The target is S-crystallin 4-like from Xenia sp. Carnegie-2017.

Target sequence: MAILRFLPREHGFMPETSLEIALADGIVDQIQDCVLKVIKMWFTKSPEKEKVKQDLNDNYFPKNLSYFEKMFQKNCKGQTYFFGEKVTYADINFFCFVNGFILSGQLEVPPILANYPGLTKTYTAMLNEPKLQNYLKNRPKTDGR

Starting binder: SRKEEIKSILNFYAQFLKDIVYFYALLRRDSDDDDDEDEEEIEELMEEMMEILKKIMKMMKKILQQ

Computed backbone of the complex, before any changes:
Amino acid sequence: MAILRFLPREHGFMPETSLEIALADGIVDQIQDCVLKVIKMWFTKSPEKEKVKQDLNDNYFPKNLSYFEKMFQKNCKGQTYFFGEKVTYADINFFCFVNGFILSGQLEVPPILANYPGLTKTYTAMLNEPKLQNYLKNRPKTDGR
Amino acid sequence: SRKEEIKSILNFYAQFLKDIVYFYALLRRDSDDDDDEDEEEIEELMEEMMEILKKIMKMMKKILQQ
């Protein structure tokens, strides 16, 4: 997982300060925990899966989305992205997690973000980014989960 | 079957990793650049990342098979 954080440093999506980099790394680490939690839920057999899914939706996701929103509000400088005016790897990883694992690639703003205005802002900006439109519309589709 | 579940989950994870790599390439390009130049840059980035993605996918497969 450190490799995924290393890639943006080689390719220019770093926040400005050493403190911001440490915070972004923490955000991405927690996003990876969310990804693994979804995968674990998908891999759990019924009927236990339904209990795991309910706990994930009722407790785990609200706790983590609240954490991400707090981090956004503390660091966004009133701007569009986690660390200000420019997109970072925290924004990229967040969008890809929500769109890929929660929405299965559907191109919409999901209801789960309704109570998180900062997260909605960065997600929506990425969703509507002109540079990404052809890719998002033409990429392979995954089956719904 | 368990094998089909693992394959489906790996497909989601592979697409997630591909999205991240494509976003890095697409967001970094200058909008004034030639489209052919952008495709070549994306291919180079994907090649650079391919071995890393294979390693990550192997680790995920081992976790799912435990």

All structures and binding outcomes here are computer predictions, not measurements.

The starting binder, the first template, receives p.Phe12Val, p.Phe16Tyr and p.Arg29Glu. Its Phe12 touches target Trp42, Phe101 and the C-terminal tail, Phe16 meets target Val35, Cys96, Phe97 and Phe101, and Arg29 makes a backbone hydrogen bond with target Lys131. Carrying these edits, the binder forms a predicted interaction that roughly matches the template's. Val12 retains target Trp42 and Phe101, Tyr16 hydrogen-bonds to target Gln32, and the backbone bond survives. The template stays.

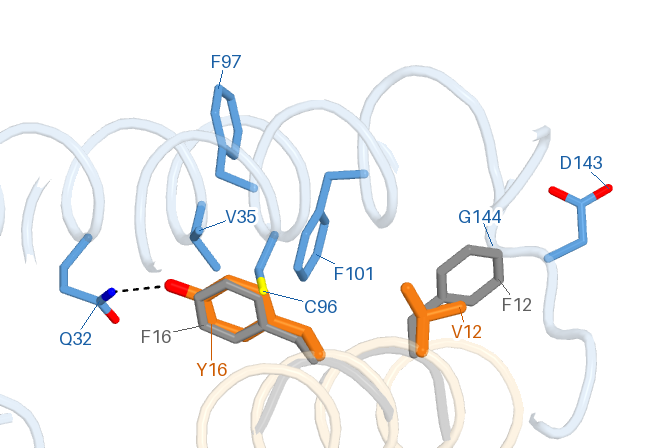
Edits p.Phe12Val and p.Phe16Tyr near target Gln32, Phe97 and Phe101, with old side chains gray, new ones orange and target residues blue. Here and below, any dashes link polar atoms that lie close in one sampled model; the description keeps to bonds found in a majority of the models.

Next come p.Ile9Val, p.Ile20Met and p.Ile63Leu. Binder Ile9 rests on target Ile39, Trp42 and Phe43, Ile20 touches target Cys96, and Ile63 has no stable partner. The variant shows essentially unchanged predicted binding and is set aside. Val9 keeps its partners, while the longer Met20 also reaches target Phe6, Ile92 and Asn93 without evident benefit.

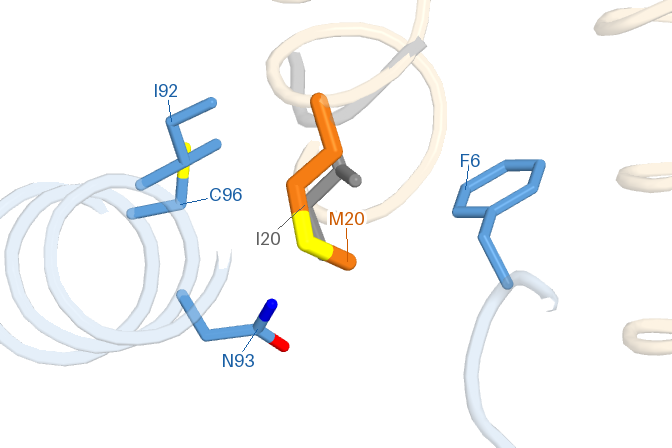
Edit p.Ile20Met with target Phe6, Ile92, Asn93 and Cys96.

Edits p.Ser8Arg, p.Phe12Thr and p.Ile52Gln replace a binder serine hydrogen-bonded to target Arg145, the phenylalanine beside the target's tail, and a second-helix isoleucine on target Ile3. Given these, the binder is predicted to bind better. Arg8 and Thr12 hydrogen-bond to the backbone of target Arg145 and Gly144, respectively, and Gln52 meets target Phe6. Securing the tail may explain the gain, though no edit is tested alone. This variant becomes the template.

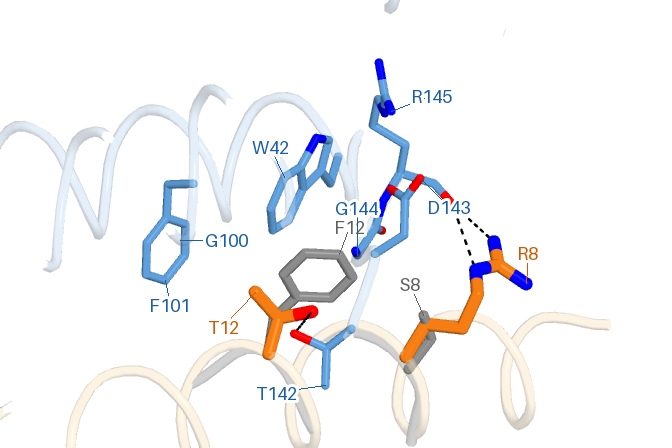
Edits p.Phe12Thr and p.Ser8Arg with target Trp42, Phe101, Gly144 and Arg145.

The binder's second helix receives p.Glu48Val, p.Ile56Met and p.Ile63Leu. Glu48 grazes target His11, and neither isoleucine holds a steady contact. The resulting interaction is predicted to be stronger than the template's. Val48 meets target Ile3, Met56 target Ile39, and Leu63 target Phe43, so broader hydrophobic coverage probably helps. All three edits enter the template.

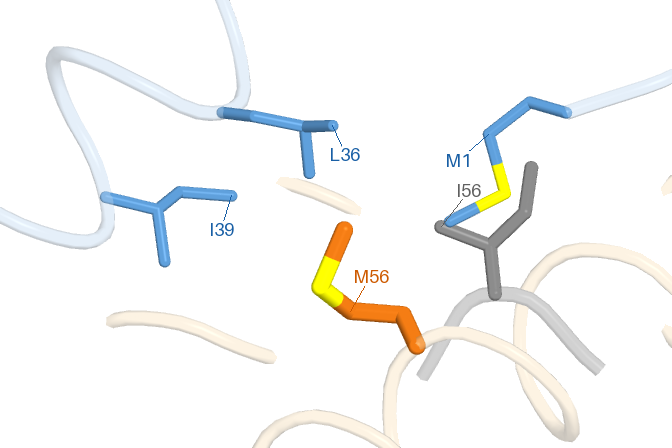
Edit p.Ile56Met near target Met1, Leu36 and Ile39, with the old binder superimposed on the new pose.

Edits p.Ile9Val and p.Ile20Met return with p.Leu64Ala. Binder Ile9 and Leu64 share target Phe43, while Ile20 touches target Ile92 and Cys96. This variant shows about the same computed binding and is not kept. Val9 and Ala64 still reach target Phe43, suggesting that smaller side chains suffice, and Met20 again spreads further without apparent gain.

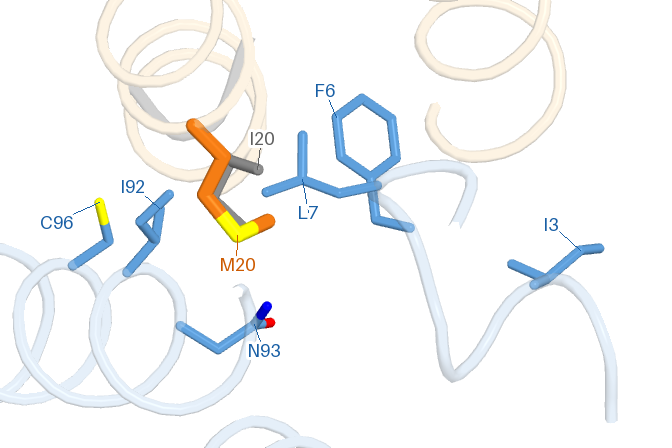
Edit p.Ile20Met with target Phe6, Leu7, Ile92, Asn93 and Cys96.

Another variant combines p.Glu5Leu, p.Phe23Ile and p.Leu26Glu. Binder Glu5 touches target Phe43, Phe23 nestles among target Ile92, Phe95, Cys96, Met126, Leu132, Tyr135 and Leu136, and Leu26 covers target Leu132 and Tyr135. So edited, the binder is expected to bind about as well as the template. Leu5 keeps its partner, but Ile23 loses target Cys96, Met126 and Leu136, and Glu26 loses target Tyr135. The contacts do not explain this tolerance. The template stays.

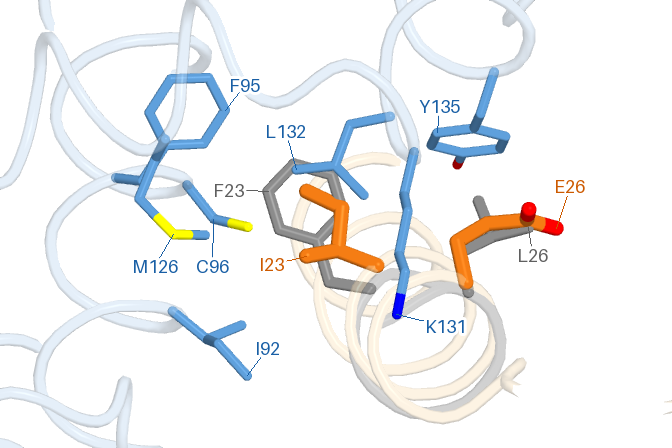
Edits p.Phe23Ile and p.Leu26Glu with target Phe95, Met126, Leu132 and Tyr135.

Edit p.Glu5Leu now accompanies p.Phe23Ser and p.Met56Lys, altering the binder's contacts with target Phe43, the Phe95 pocket and Ile39, respectively. The predicted interaction is far weaker than the template's, and the variant is dropped. No reliable binding arrangement emerges. Leu5 was tolerated before, so the likelier causes are a small polar serine in a hydrophobic pocket, a charge beside target Ile39, or both.

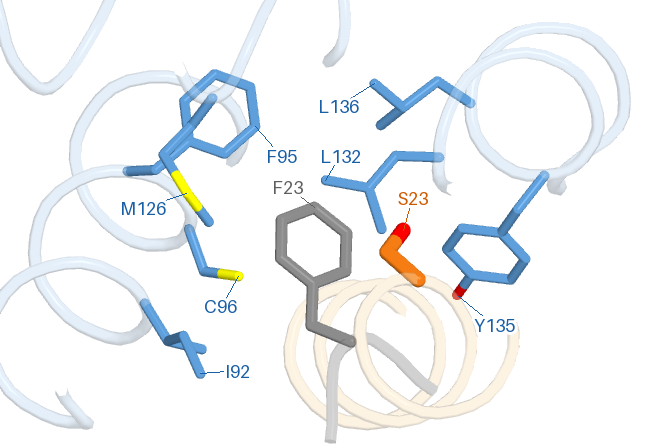
Edit p.Phe23Ser near target Phe95, Met126 and Leu136, with the variant superimposed on the earlier pose.

Next are p.Arg2Gln, p.Thr12Ile and p.Phe16Trp. Binder Arg2 and Thr12 hydrogen-bond to the backbone of target Phe43 and Gly144, respectively, and Phe16 lies against target Phe97 and its neighbours. The variant shows much poorer predicted binding and is discarded. Both hydrogen bonds vanish, Gln2 only brushes target Lys45, and Trp16 loses target Phe97, perhaps because its larger ring fits badly. Any of these could contribute.

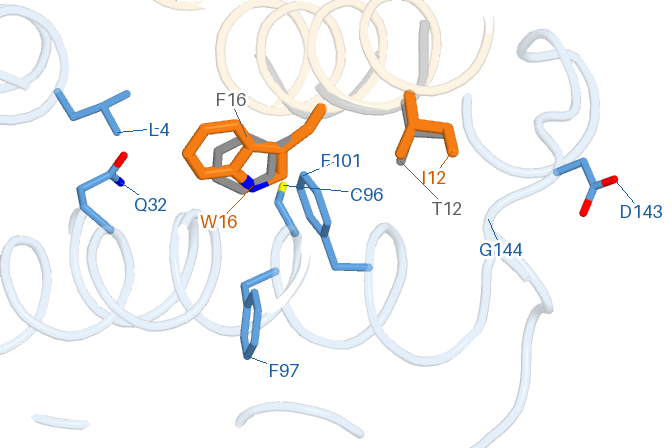
Edits p.Phe16Trp and p.Thr12Ile with target Phe97, Phe101, Asp143 and Gly144.

Edits p.Ile9Val, p.Phe23Ile and p.Leu26Glu together shorten the binder's isoleucine on target Trp42 and replace its phenylalanine and leucine on target Leu132 and Tyr135. Given these, the binder is predicted to bind far worse, so the template stays. The binder docks differently: Ile23 no longer meets target Ile92 or Phe95, and Glu26 forms a salt bridge with target Lys131. Each edit was tolerated in other company, suggesting that individually affordable packing losses can accumulate.

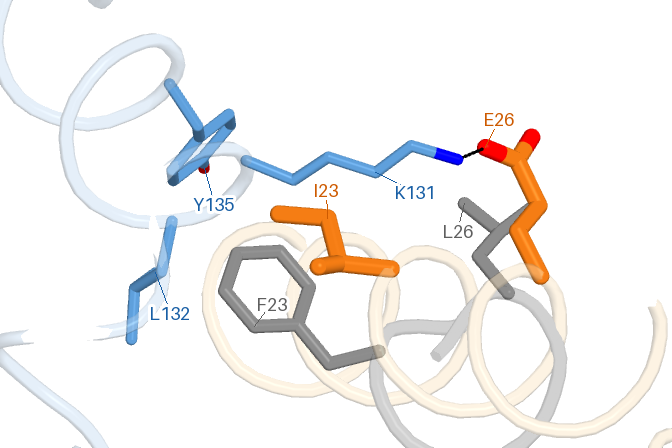
Edits p.Phe23Ile and p.Leu26Glu near target Lys131, Leu132 and Tyr135, with the old binder superimposed on the new pose.

The following variant has p.Arg28Lys, p.Arg29His and p.Leu64Tyr. Binder Arg28 leans on target His11 and Phe13, Arg29 makes its backbone bond with target Lys131, and Leu64 touches target Phe43. The modelled interaction roughly matches the template's. Lys28 hydrogen-bonds to the backbone of target His11, His29 loses steady contact, and Tyr64 keeps its partner. These peripheral positions seem permissive. The template stays.

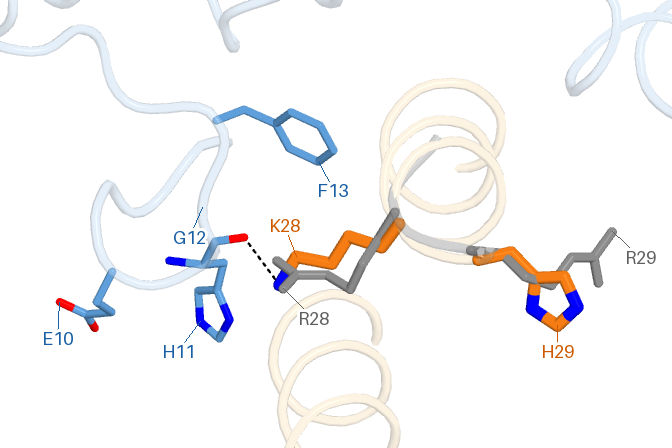
Edits p.Arg28Lys and p.Arg29His with target Glu10, His11, Gly12 and Phe13.

Edits p.Asn11Lys, p.Asp30Asn and p.Val48Leu change binder residues that skim target Thr142, skim target Lys131 and rest on target Ile3, respectively. The variant shows essentially unchanged predicted binding and is not adopted. Lys11 and Asn30 remain marginal, while Leu48 shifts to target Phe6, apparently an even exchange of hydrophobic partners.

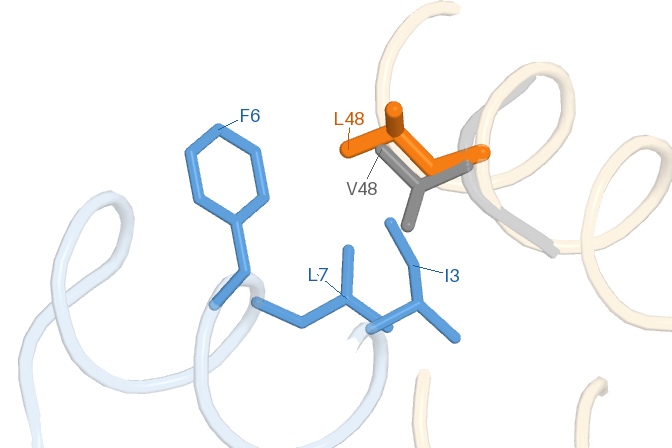
Edit p.Val48Leu with target Ile3, Phe6 and Leu7.

Next, p.Thr12Met, p.Val48Glu and p.Gln52Ile replace the binder's threonine bonded to target Gly144 and its valine and glutamine on target Ile3. With these, the binder is expected to bind far worse. Met12 cannot supply the hydroxyl's bond, and Arg8 also loses its bond to the target's tail. Ile52 still touches target Ile3, but Glu48 sits near target Glu10. A looser tail and charge repulsion are plausible causes. The template stays.

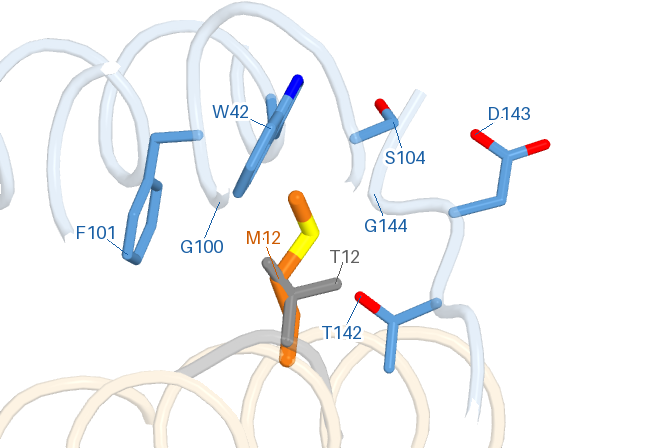
Edit p.Thr12Met with target Trp42, Phe101, Asp143 and Gly144.

Edits p.Ile6Val, p.Leu17Tyr and p.Gln52Trp follow. Binder Ile6 touches target Phe43, Leu17 has no lasting contact, and Gln52 touches target Ile3. The predicted interaction is weaker than the template's, and the edits are dropped. Val6 and Trp52 keep their partners and Tyr17 reaches target Leu4, but binder Glu41 loses its hydrogen bond to target His11. The added rings may nudge the helices out of place.

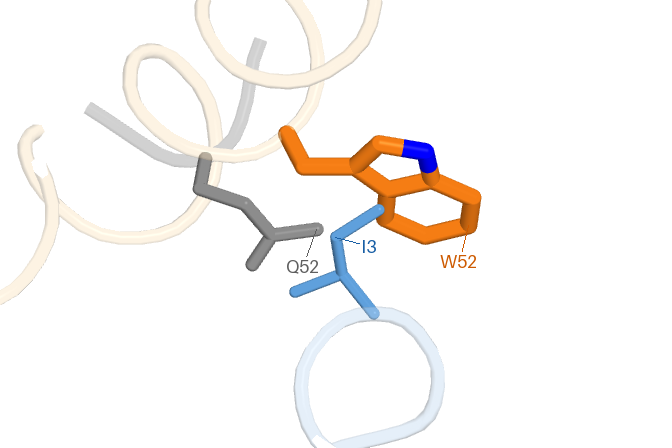
Edit p.Gln52Trp beside target Ile3, with the old binder superimposed on the new pose.

Another variant carries p.Tyr13Leu, p.Asp19Gln and p.Leu63Phe. Binder Tyr13 touches target Val35 and Phe101, Asp19 hydrogen-bonds to target Tyr135 and forms a salt bridge with target Arg139, and Leu63 meets target Phe43. The variant shows much poorer computed binding and is discarded. Neutral Gln19 trades those polar links for a hydrogen bond to target Arg139, while Leu13 and Phe63 move to target Ile39 and Lys40, respectively. Lost charge pairing and displaced packing may both matter.

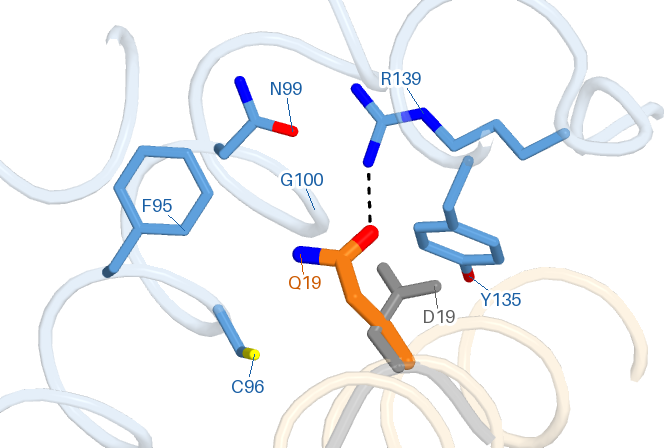
Edit p.Asp19Gln with target Cys96, Tyr135 and Arg139.

Edits p.Glu5Tyr, p.Phe23Met and p.Lys55Tyr alter the binder's contact with target Phe43, its ring in the target's Phe95 pocket, and a glancing contact with target Met1. Given these, the binder is predicted to bind worse. Tyr5 keeps its partner, Tyr55 finds none, and Met23 retains only target Phe95 and Leu132. Poorer pocket filling may contribute, although isoleucine was once tolerated there. The template stays.

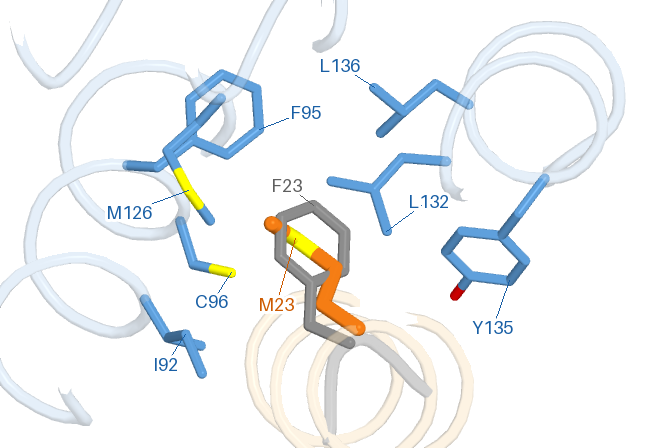
Edit p.Phe23Met with target Ile92, Phe95, Leu132 and Tyr135.

Edits p.Asn11Lys and p.Phe16Tyr reappear with p.Met60Asn. Binder Asn11 skims target Thr142, Phe16 lies against target Phe97 and Phe101, and Met60 touches target Phe43. The predicted interaction is far weaker than the template's, and the variant is dropped. Lys11 remains marginal, Tyr16 again bonds to target Gln32, and Asn60 loses contact. Placing a polar residue at 60 is the likeliest cause, though Tyr16 was previously tolerated only on a different template.

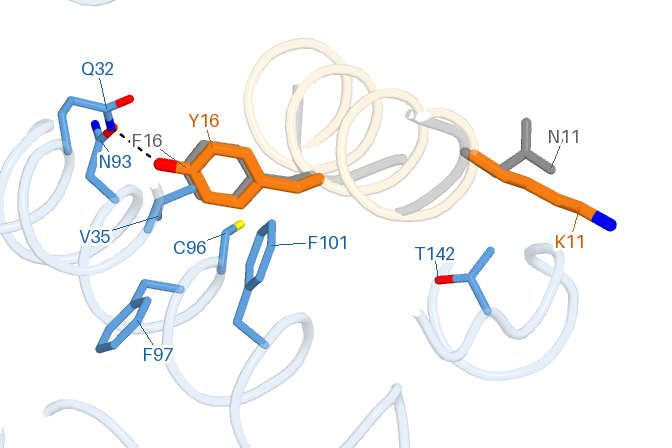
Edits p.Phe16Tyr and p.Asn11Lys with target Gln32, Phe97, Phe101 and Thr142.

The best design carries p.Ser8Arg, p.Phe12Thr, p.Glu48Val, p.Ile52Gln, p.Ile56Met and p.Ile63Leu. It has a confidently modelled interface and is predicted to bind far better than the starting binder.

Final binder: SRKEEIKRILNTYAQFLKDIVYFYALLRRDSDDDDDEDEEEIEELMEVMMEQLKKMMKMMKKLLQQ

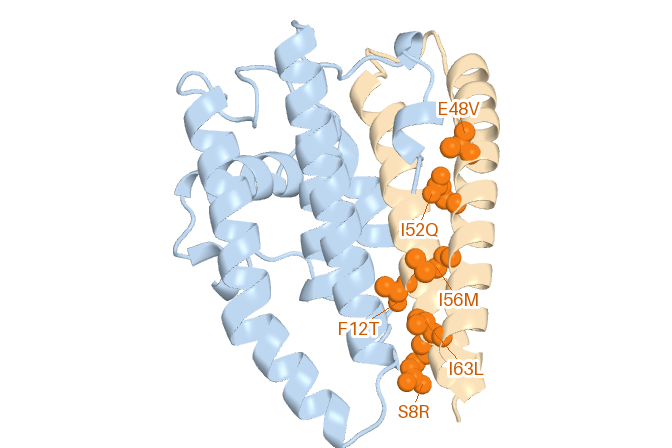
The final complex, with the target pale blue, the binder pale orange and side chains that differ from the start as orange spheres.

The predictions favor a binder whose first helix presents a hydrophobic face: an aliphatic residue at 9 against target Trp42 and Phe43, aromatics at 13 and 16 against target Val35 and Phe101, and phenylalanine at 23 in the pocket around target Phe95 and Leu132. They favor polar partners alongside, with binder Arg8 and Thr12 holding the backbone of the target's tail and Asp19 pairing with target Tyr135 and Arg139. On the second helix, they favor nonpolar side chains at 48, 56, 60 and 63, covering target Ile3, Ile39 and Phe43. Binder positions 28 to 30 and 64 appear permissive.

Since every variant combines edits, the cautions are inferences. The predictions argue against polar residues at binder positions 23, 56 and 60, an acid at 48, loss of the charge at 19, replacing Thr12 with a larger hydrophobic residue, tryptophan at 16 or 52, and trimming several packing residues at once.